Interviewer: How does the starting minibinder sit on its target, a DUF5072 family protein from Listeria?

Target: MLERLSFTYIVQETVVRIEEQTDYPCLDFLPLRGEGAYFALETDEQEDVDSKTAWKTAYRYFIHAYAPTKAVLYAMIEQAEVSLRTKIALPPGYDIERQAGAGKQKMEMLAEDQFHAKIGFETVILHGDKMNF

Starting design: SPEEVERFARDIEREIALRRARGALEPGSAVYRRLASALSSPEKPARWYENPLARERFEEAFRELLRQ

Modelled complex:
Amino acid sequence: MLERLSFTYIVQETVVRIEEQTDYPCLDFLPLRGEGAYFALETDEQEDVDSKTAWKTAYRYFIHAYAPTKAVLYAMIEQAEVSLRTKIALPPGYDIERQAGAGKQKMEMLAEDQFHAKIGFETVILHGDKMNF
Amino acid sequence: SPEEVERFARDIEREIALRRARGALEPGSAVYRRLASALSSPEKPARWYENPLARERFEEAFRELLRQ
């Protein structure tokens, strides 16, 4: 039986994926203040689903995007979503059952030159099959 | 400034190249992947520098590279 991956591991791999496949930096925390165009990840919750046939963990997080214009914000959102259509890399023996948008998306203007989006995402990891017949 | 950003990017590229030549660089490491991704296009270093927190995080990755 494999050990549960830490939420830190999921966050780090997601941050790196976003930075690799978008044009913008990505913070692994939600700052109180920031400048320019960037992403920030906020952890939401971690839920184990321990069934007779499988052990799974759902890692839920928010991807925040900040931009000086609405046009840049929309481009950032598209880039982030595209970047996460491909499953993040995991150590041998782990498999991703689901990696997709989850929950509500929210967009707002914080100031004349600061726009913000909050996108819920979920990564569900299968830690191994409990039953092989 | 643009000159400071360009100089910083060149310094990182140089240090990556030196460590790669010595076989002292793990290409799959998070430090390397983050630094390499930030240099994957000419515009990216400036974007990292626009946000002081992103700049600080990027500079910390560079300091960690130097420890290798």

Designer: Every structure and outcome here is a computational prediction, not an assay result. Binder helix 2 lies against an acidic target helix, with R33 forming salt bridges to target E13 and E20, and R34 to target E19. Binder W48, L53 and A54 cover a largely hydrophobic target loop, from Y24 to P31.

Interviewer: What does S37R+K44R do?

Designer: S37 rests against target E19 and E20, while K44 touches target D23 and hydrogen-bonds to the backbone of E19 and T22. The pair is predicted to weaken binding greatly. No reliable pose emerges. Arginine suits the acidic surroundings but may be too bulky at binder position 37.

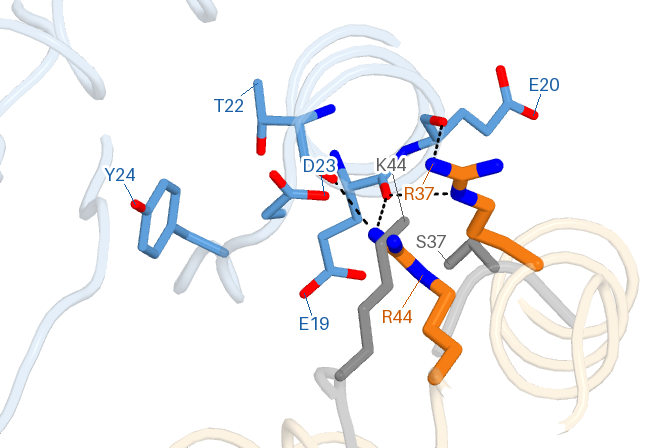
S37R+K44R near target E19, E20, T22 and D23, with old side chains gray, new ones orange and target residues blue. Each close-up shows one of several predicted models, with close polar atoms joined by dashes; a bond that most other predictions lack is treated as absent in the text.

Interviewer: And S37A+L53V+A54I?

Designer: S37 meets target E19 and E20, L53 covers target L27, F29 and P31, and A54 touches only target P25. This candidate is predicted to strengthen binding and becomes the running best. A37 and V53 keep those partners, I54 adds target L27, and binder R34 gains a hydrogen bond to the target's C26 backbone. Fuller hydrophobic packing plausibly helps, though no change is isolated.

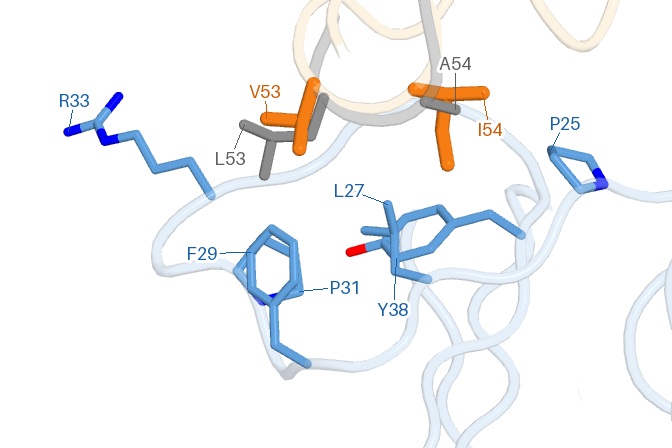
L53V+A54I beside target P25, L27, F29 and P31.

Interviewer: From there, what about R33Q+I54A?

Designer: Binder R33 bridges target E13 and E20, and I54 lies on target P25 and L27. Predicted binding weakens sharply, with no dependable placement. Losing both a positive charge and hydrophobic bulk probably loosens two anchors.

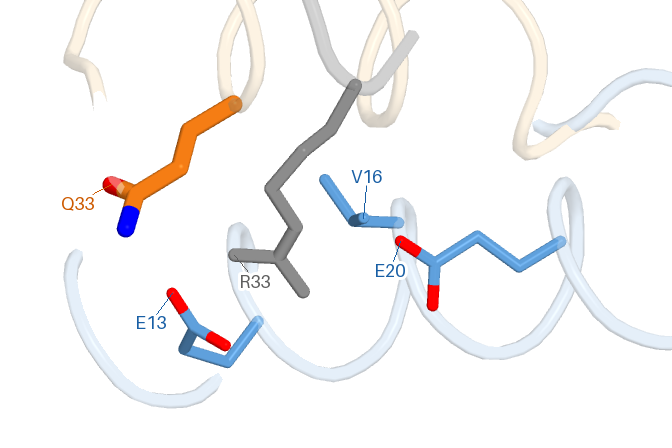
R33Q overlaid on the earlier pose, by target E13, V16 and E20.

Interviewer: How does E43R+N51H+V53M fare?

Designer: E43 sits near the like-charged target D23, N51 hydrogen-bonds to the target's E35 backbone, and V53 covers target L27, F29 and P31. These changes are predicted to weaken binding severely. R43 has no stable contact, H51 trades the hydrogen bond for packing against target Y38, and M53 keeps its partners. Binder R34 also loses target V16 and E19, which may contribute.

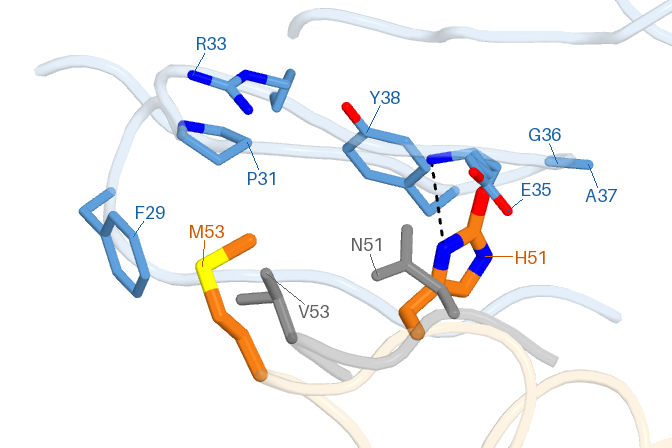
V53M+N51H near target F29, P31, E35 and Y38.

Interviewer: What happens with I54E+R57H?

Designer: I54 covers target P25 and L27, and in the running best R57 pairs with target D28 and leans on F29. Modelled binding is far weaker, and the pose becomes uncertain. Glutamate likely suits the hydrophobic patch poorly, while mostly neutral histidine would struggle to keep the salt bridge.

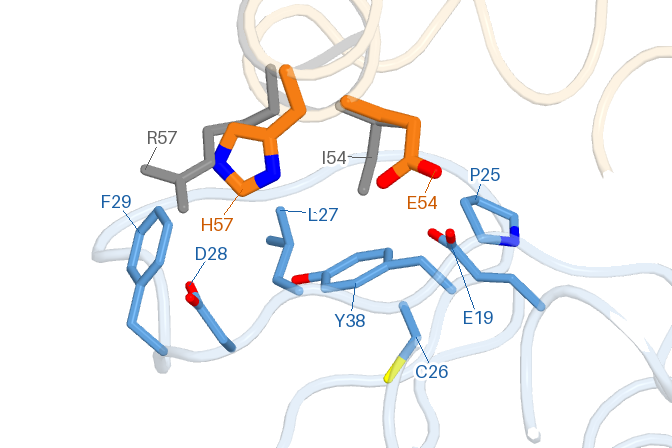
I54E+R57H overlaid on the earlier pose, by target P25, L27, D28 and F29.

Interviewer: And E50R+P52L?

Designer: Both original residues graze target E35, and E50 also brushes target G36. The candidate is predicted to weaken binding greatly. R50 remains marginal, L52 makes no lasting contact, and binder V53 loses target P31. These small shifts don't explain so large a drop.

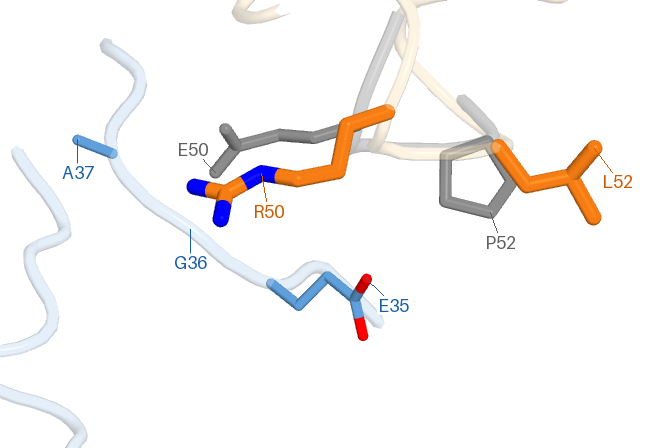
E50R+P52L beside target E35, G36 and A37.

Interviewer: What about R33I+R34N+E43K?

Designer: The two binder arginines pair with target E13, E19 and E20 and rest on V16, while E43 lies near target D23. A steep weakening of binding is predicted, without a trustworthy pose. Removing the salt bridges to the acidic helix is the likeliest cause.

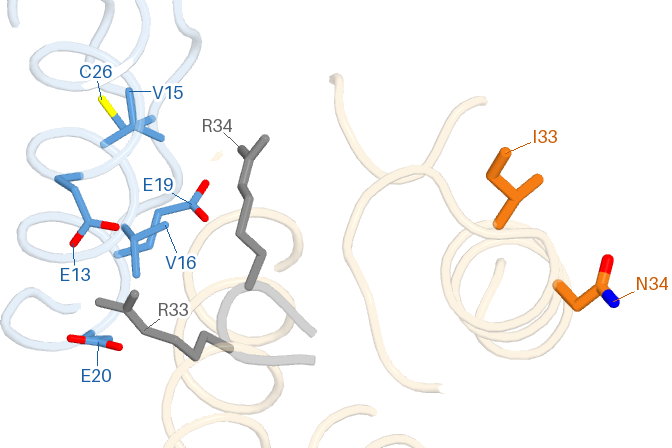
R33I+R34N overlaid on the earlier pose, by target E13, V16, E19 and E20.

Interviewer: How about E43Q+E50K?

Designer: E43 neighbours target D23, and E50 skims target E35 and G36. This is predicted to weaken binding. Q43 holds no contact, K50 just reaches target E35, and binder V53 again loses target P31. Removing an apparent repulsion seems insufficient, and the cause remains unclear.

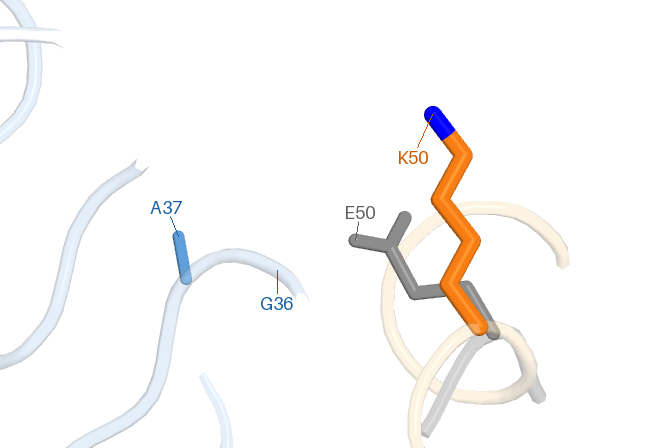
E50K near target G36 and A37.

Interviewer: What does E43K+R47Q+R57K do?

Designer: E43 is near target D23, R47 lies against target D23 and Y24, and R57 engages target D28 and F29. Binding is expected to weaken greatly. K43 finds no steady partner, and Q47 and K57 only brush the loop. Binder W48 loses target Y24, and binder N51 its hydrogen bond. K57 keeps the charge without the salt bridge, so arginine's reach may matter.

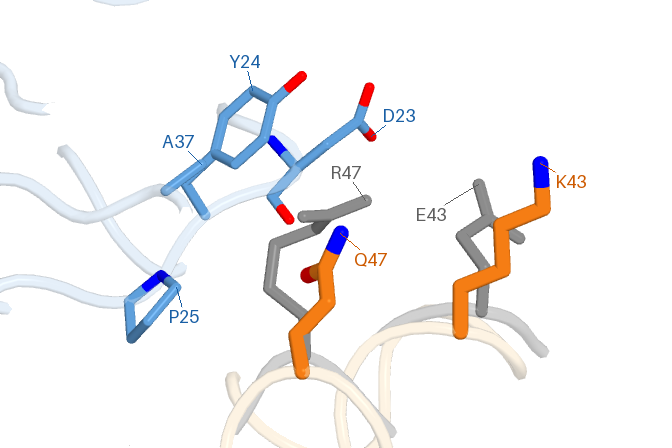
R47Q+E43K beside target D23, Y24 and P25.

Interviewer: And R33P+A37V+P52F?

Designer: Binder R33 bridges target E13 and E20, binder A37 nestles against target E19 and E20, and P52 grazes target E35. Computed binding weakens drastically, leaving no convincing pose. Proline removes the charge and may distort helix 2, while valine may crowd the target.

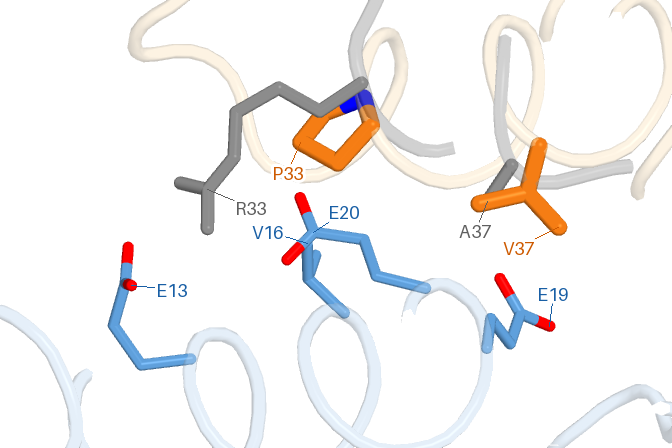
R33P+A37V overlaid on the earlier pose, by target E13, V16, E19 and E20.

Interviewer: What comes of L18R+P27E?

Designer: Neither binder L18, in helix 1, nor P27, in a loop, consistently touches the target. The pair is predicted to strengthen binding and joins the running best. The new residues make no steady contact either, and binder V53 loses target P31, so contacts don't explain the gain. An effect on the binder's own fold is possible.

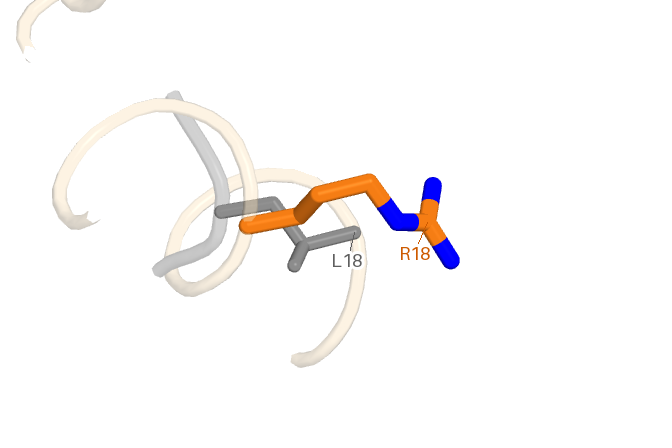
L18R, with no target residue close enough to draw.

Interviewer: And A17E+Y49F?

Designer: Binder A17, in helix 1, and Y49, in helix 3, have no stable target partners. This candidate is predicted to strengthen binding, becoming the running best. E17 and F49 gain no partners themselves, but binder A30 now meets target Q12, and W48 packs against target D23 and hydrogen-bonds to its backbone. Binder K44 and R47 lose their hydrogen bonds to the target backbone. The benefit may come from subtle reseating.

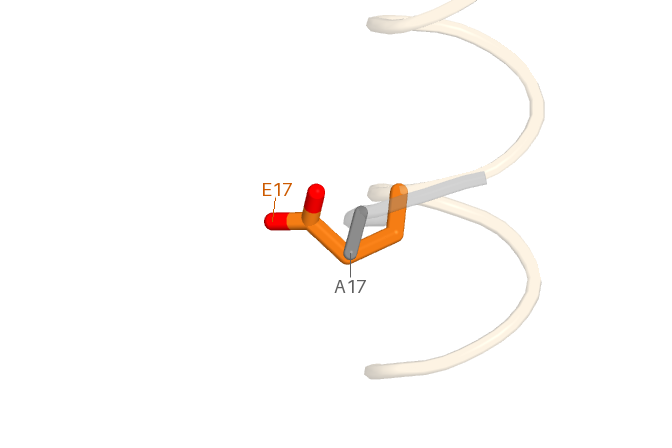
A17E, with no target residue within drawing range.

Interviewer: How does R33Y+N51G+F58S fare?

Designer: Binder R33 pairs with target E13 and E20, N51 bonds to the target's E35 backbone, and F58 skims target E19. The changes are predicted to weaken binding heavily, and no clear pose remains. Tyrosine cannot replace the salt bridges, and glycine and serine may loosen the fold.

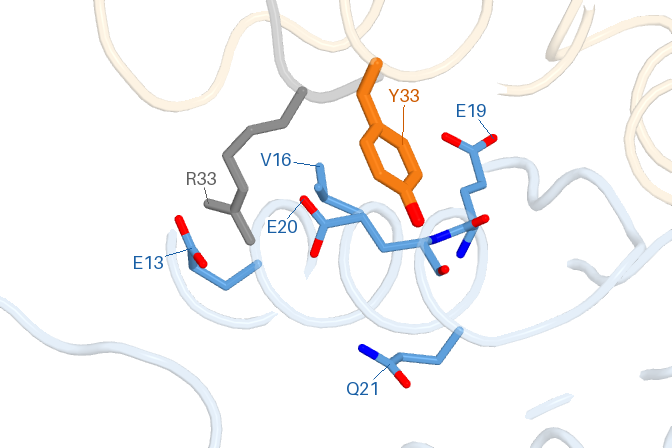
R33Y overlaid on the earlier pose, by target E13, V16 and E20.

Interviewer: What about R34V+I54W+F58N?

Designer: R34 holds target V16, E19 and the C26 backbone, I54 now contacts target P25, L27 and Y38, and F58 brushes target E19. Predicted binding is much weaker, with the placement unresolved. Valine cannot make arginine's polar contacts, and tryptophan may overfill the hydrophobic patch.

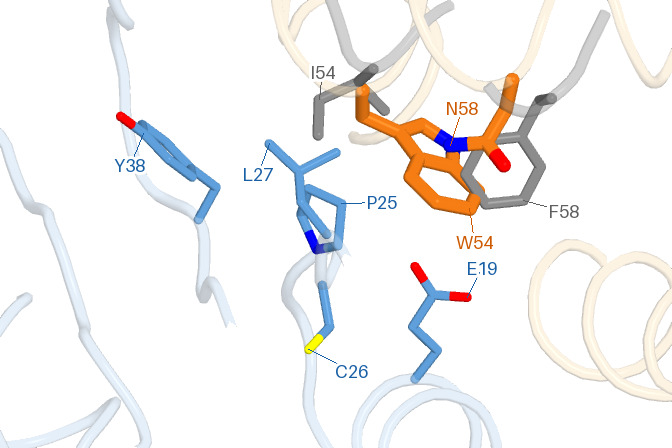
I54W+F58N near target E19, P25, L27 and Y38.

Interviewer: And R33M+A37L?

Designer: Binder R33 spans target E13, V16 and E20, and binder A37 abuts target E19 and E20. This is predicted to weaken binding sharply, giving no reliable pose. Methionine is long but uncharged, and leucine may push the helices apart.

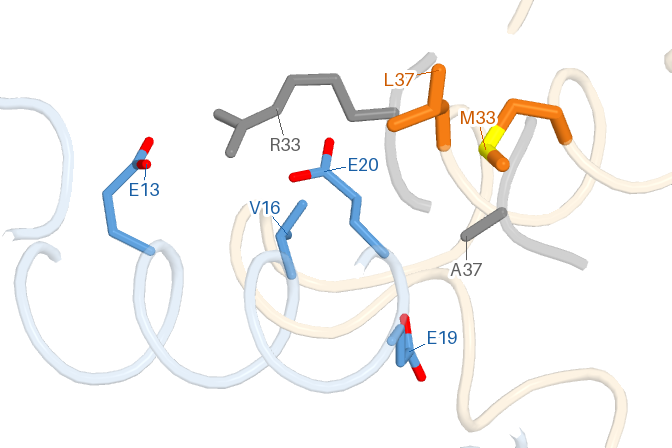
R33M+A37L overlaid on the earlier pose, by target E13, V16, E19 and E20.

Interviewer: What does A37S+I54A+L65I do?

Designer: Binder A37 touches target E19 and E20, I54 covers target P25, L27 and Y38, and L65 has no regular contact. A large weakening of binding is predicted. S37 keeps its partners and I65 gains none, but A54 reaches only target P25. Binder W48 loses its hydrogen bond while K44 and R47 each regain one. Reduced hydrophobic packing is a plausible cause.

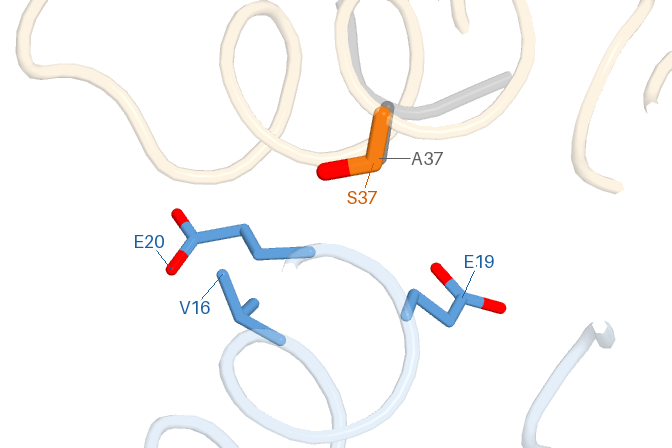
A37S beside target V16, E19 and E20.

Interviewer: Which design comes out best overall?

Designer: The one carrying A17E+L18R+P27E+S37A+Y49F+L53V+A54I, which together are predicted to strengthen binding greatly over the start, with a confidently modelled interface.

Final design: SPEEVERFARDIEREIERRRARGALEEGSAVYRRLAAALSSPEKPARWFENPVIRERFEEAFRELLRQ

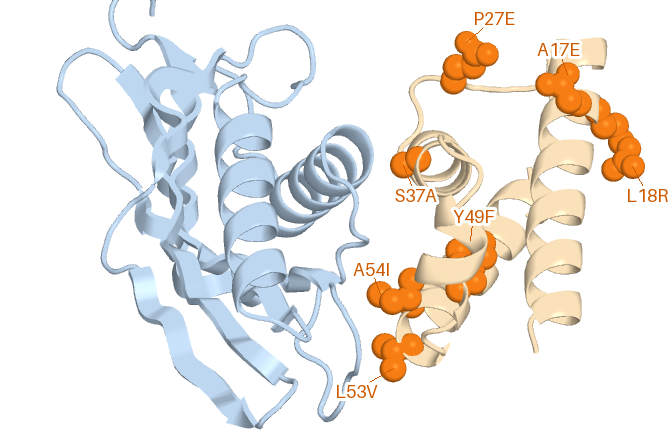
The final complex, target pale blue and binder pale orange, with side chains that differ from the start as orange spheres.

Interviewer: So what does this target want from a binder?

Designer: The predictions favor arginines at binder positions 33 and 34, facing target E13, E19 and E20, and a small residue such as alanine at binder position 37. Along the target loop, they favor hydrophobic packing from binder W48, V53 and a medium-sized I54. Binder R57 adds a salt bridge to target D28, and N51 a hydrogen bond to the target's E35 backbone.

They disfavor replacing those arginines, adding bulk at binder position 37, or making position 54 tiny, charged or very large. Positive charge at binder position 43 or 50 appears only in candidates predicted to bind more weakly, despite the acidic target. Because the changes always come in groups, each single-position preference remains an inference.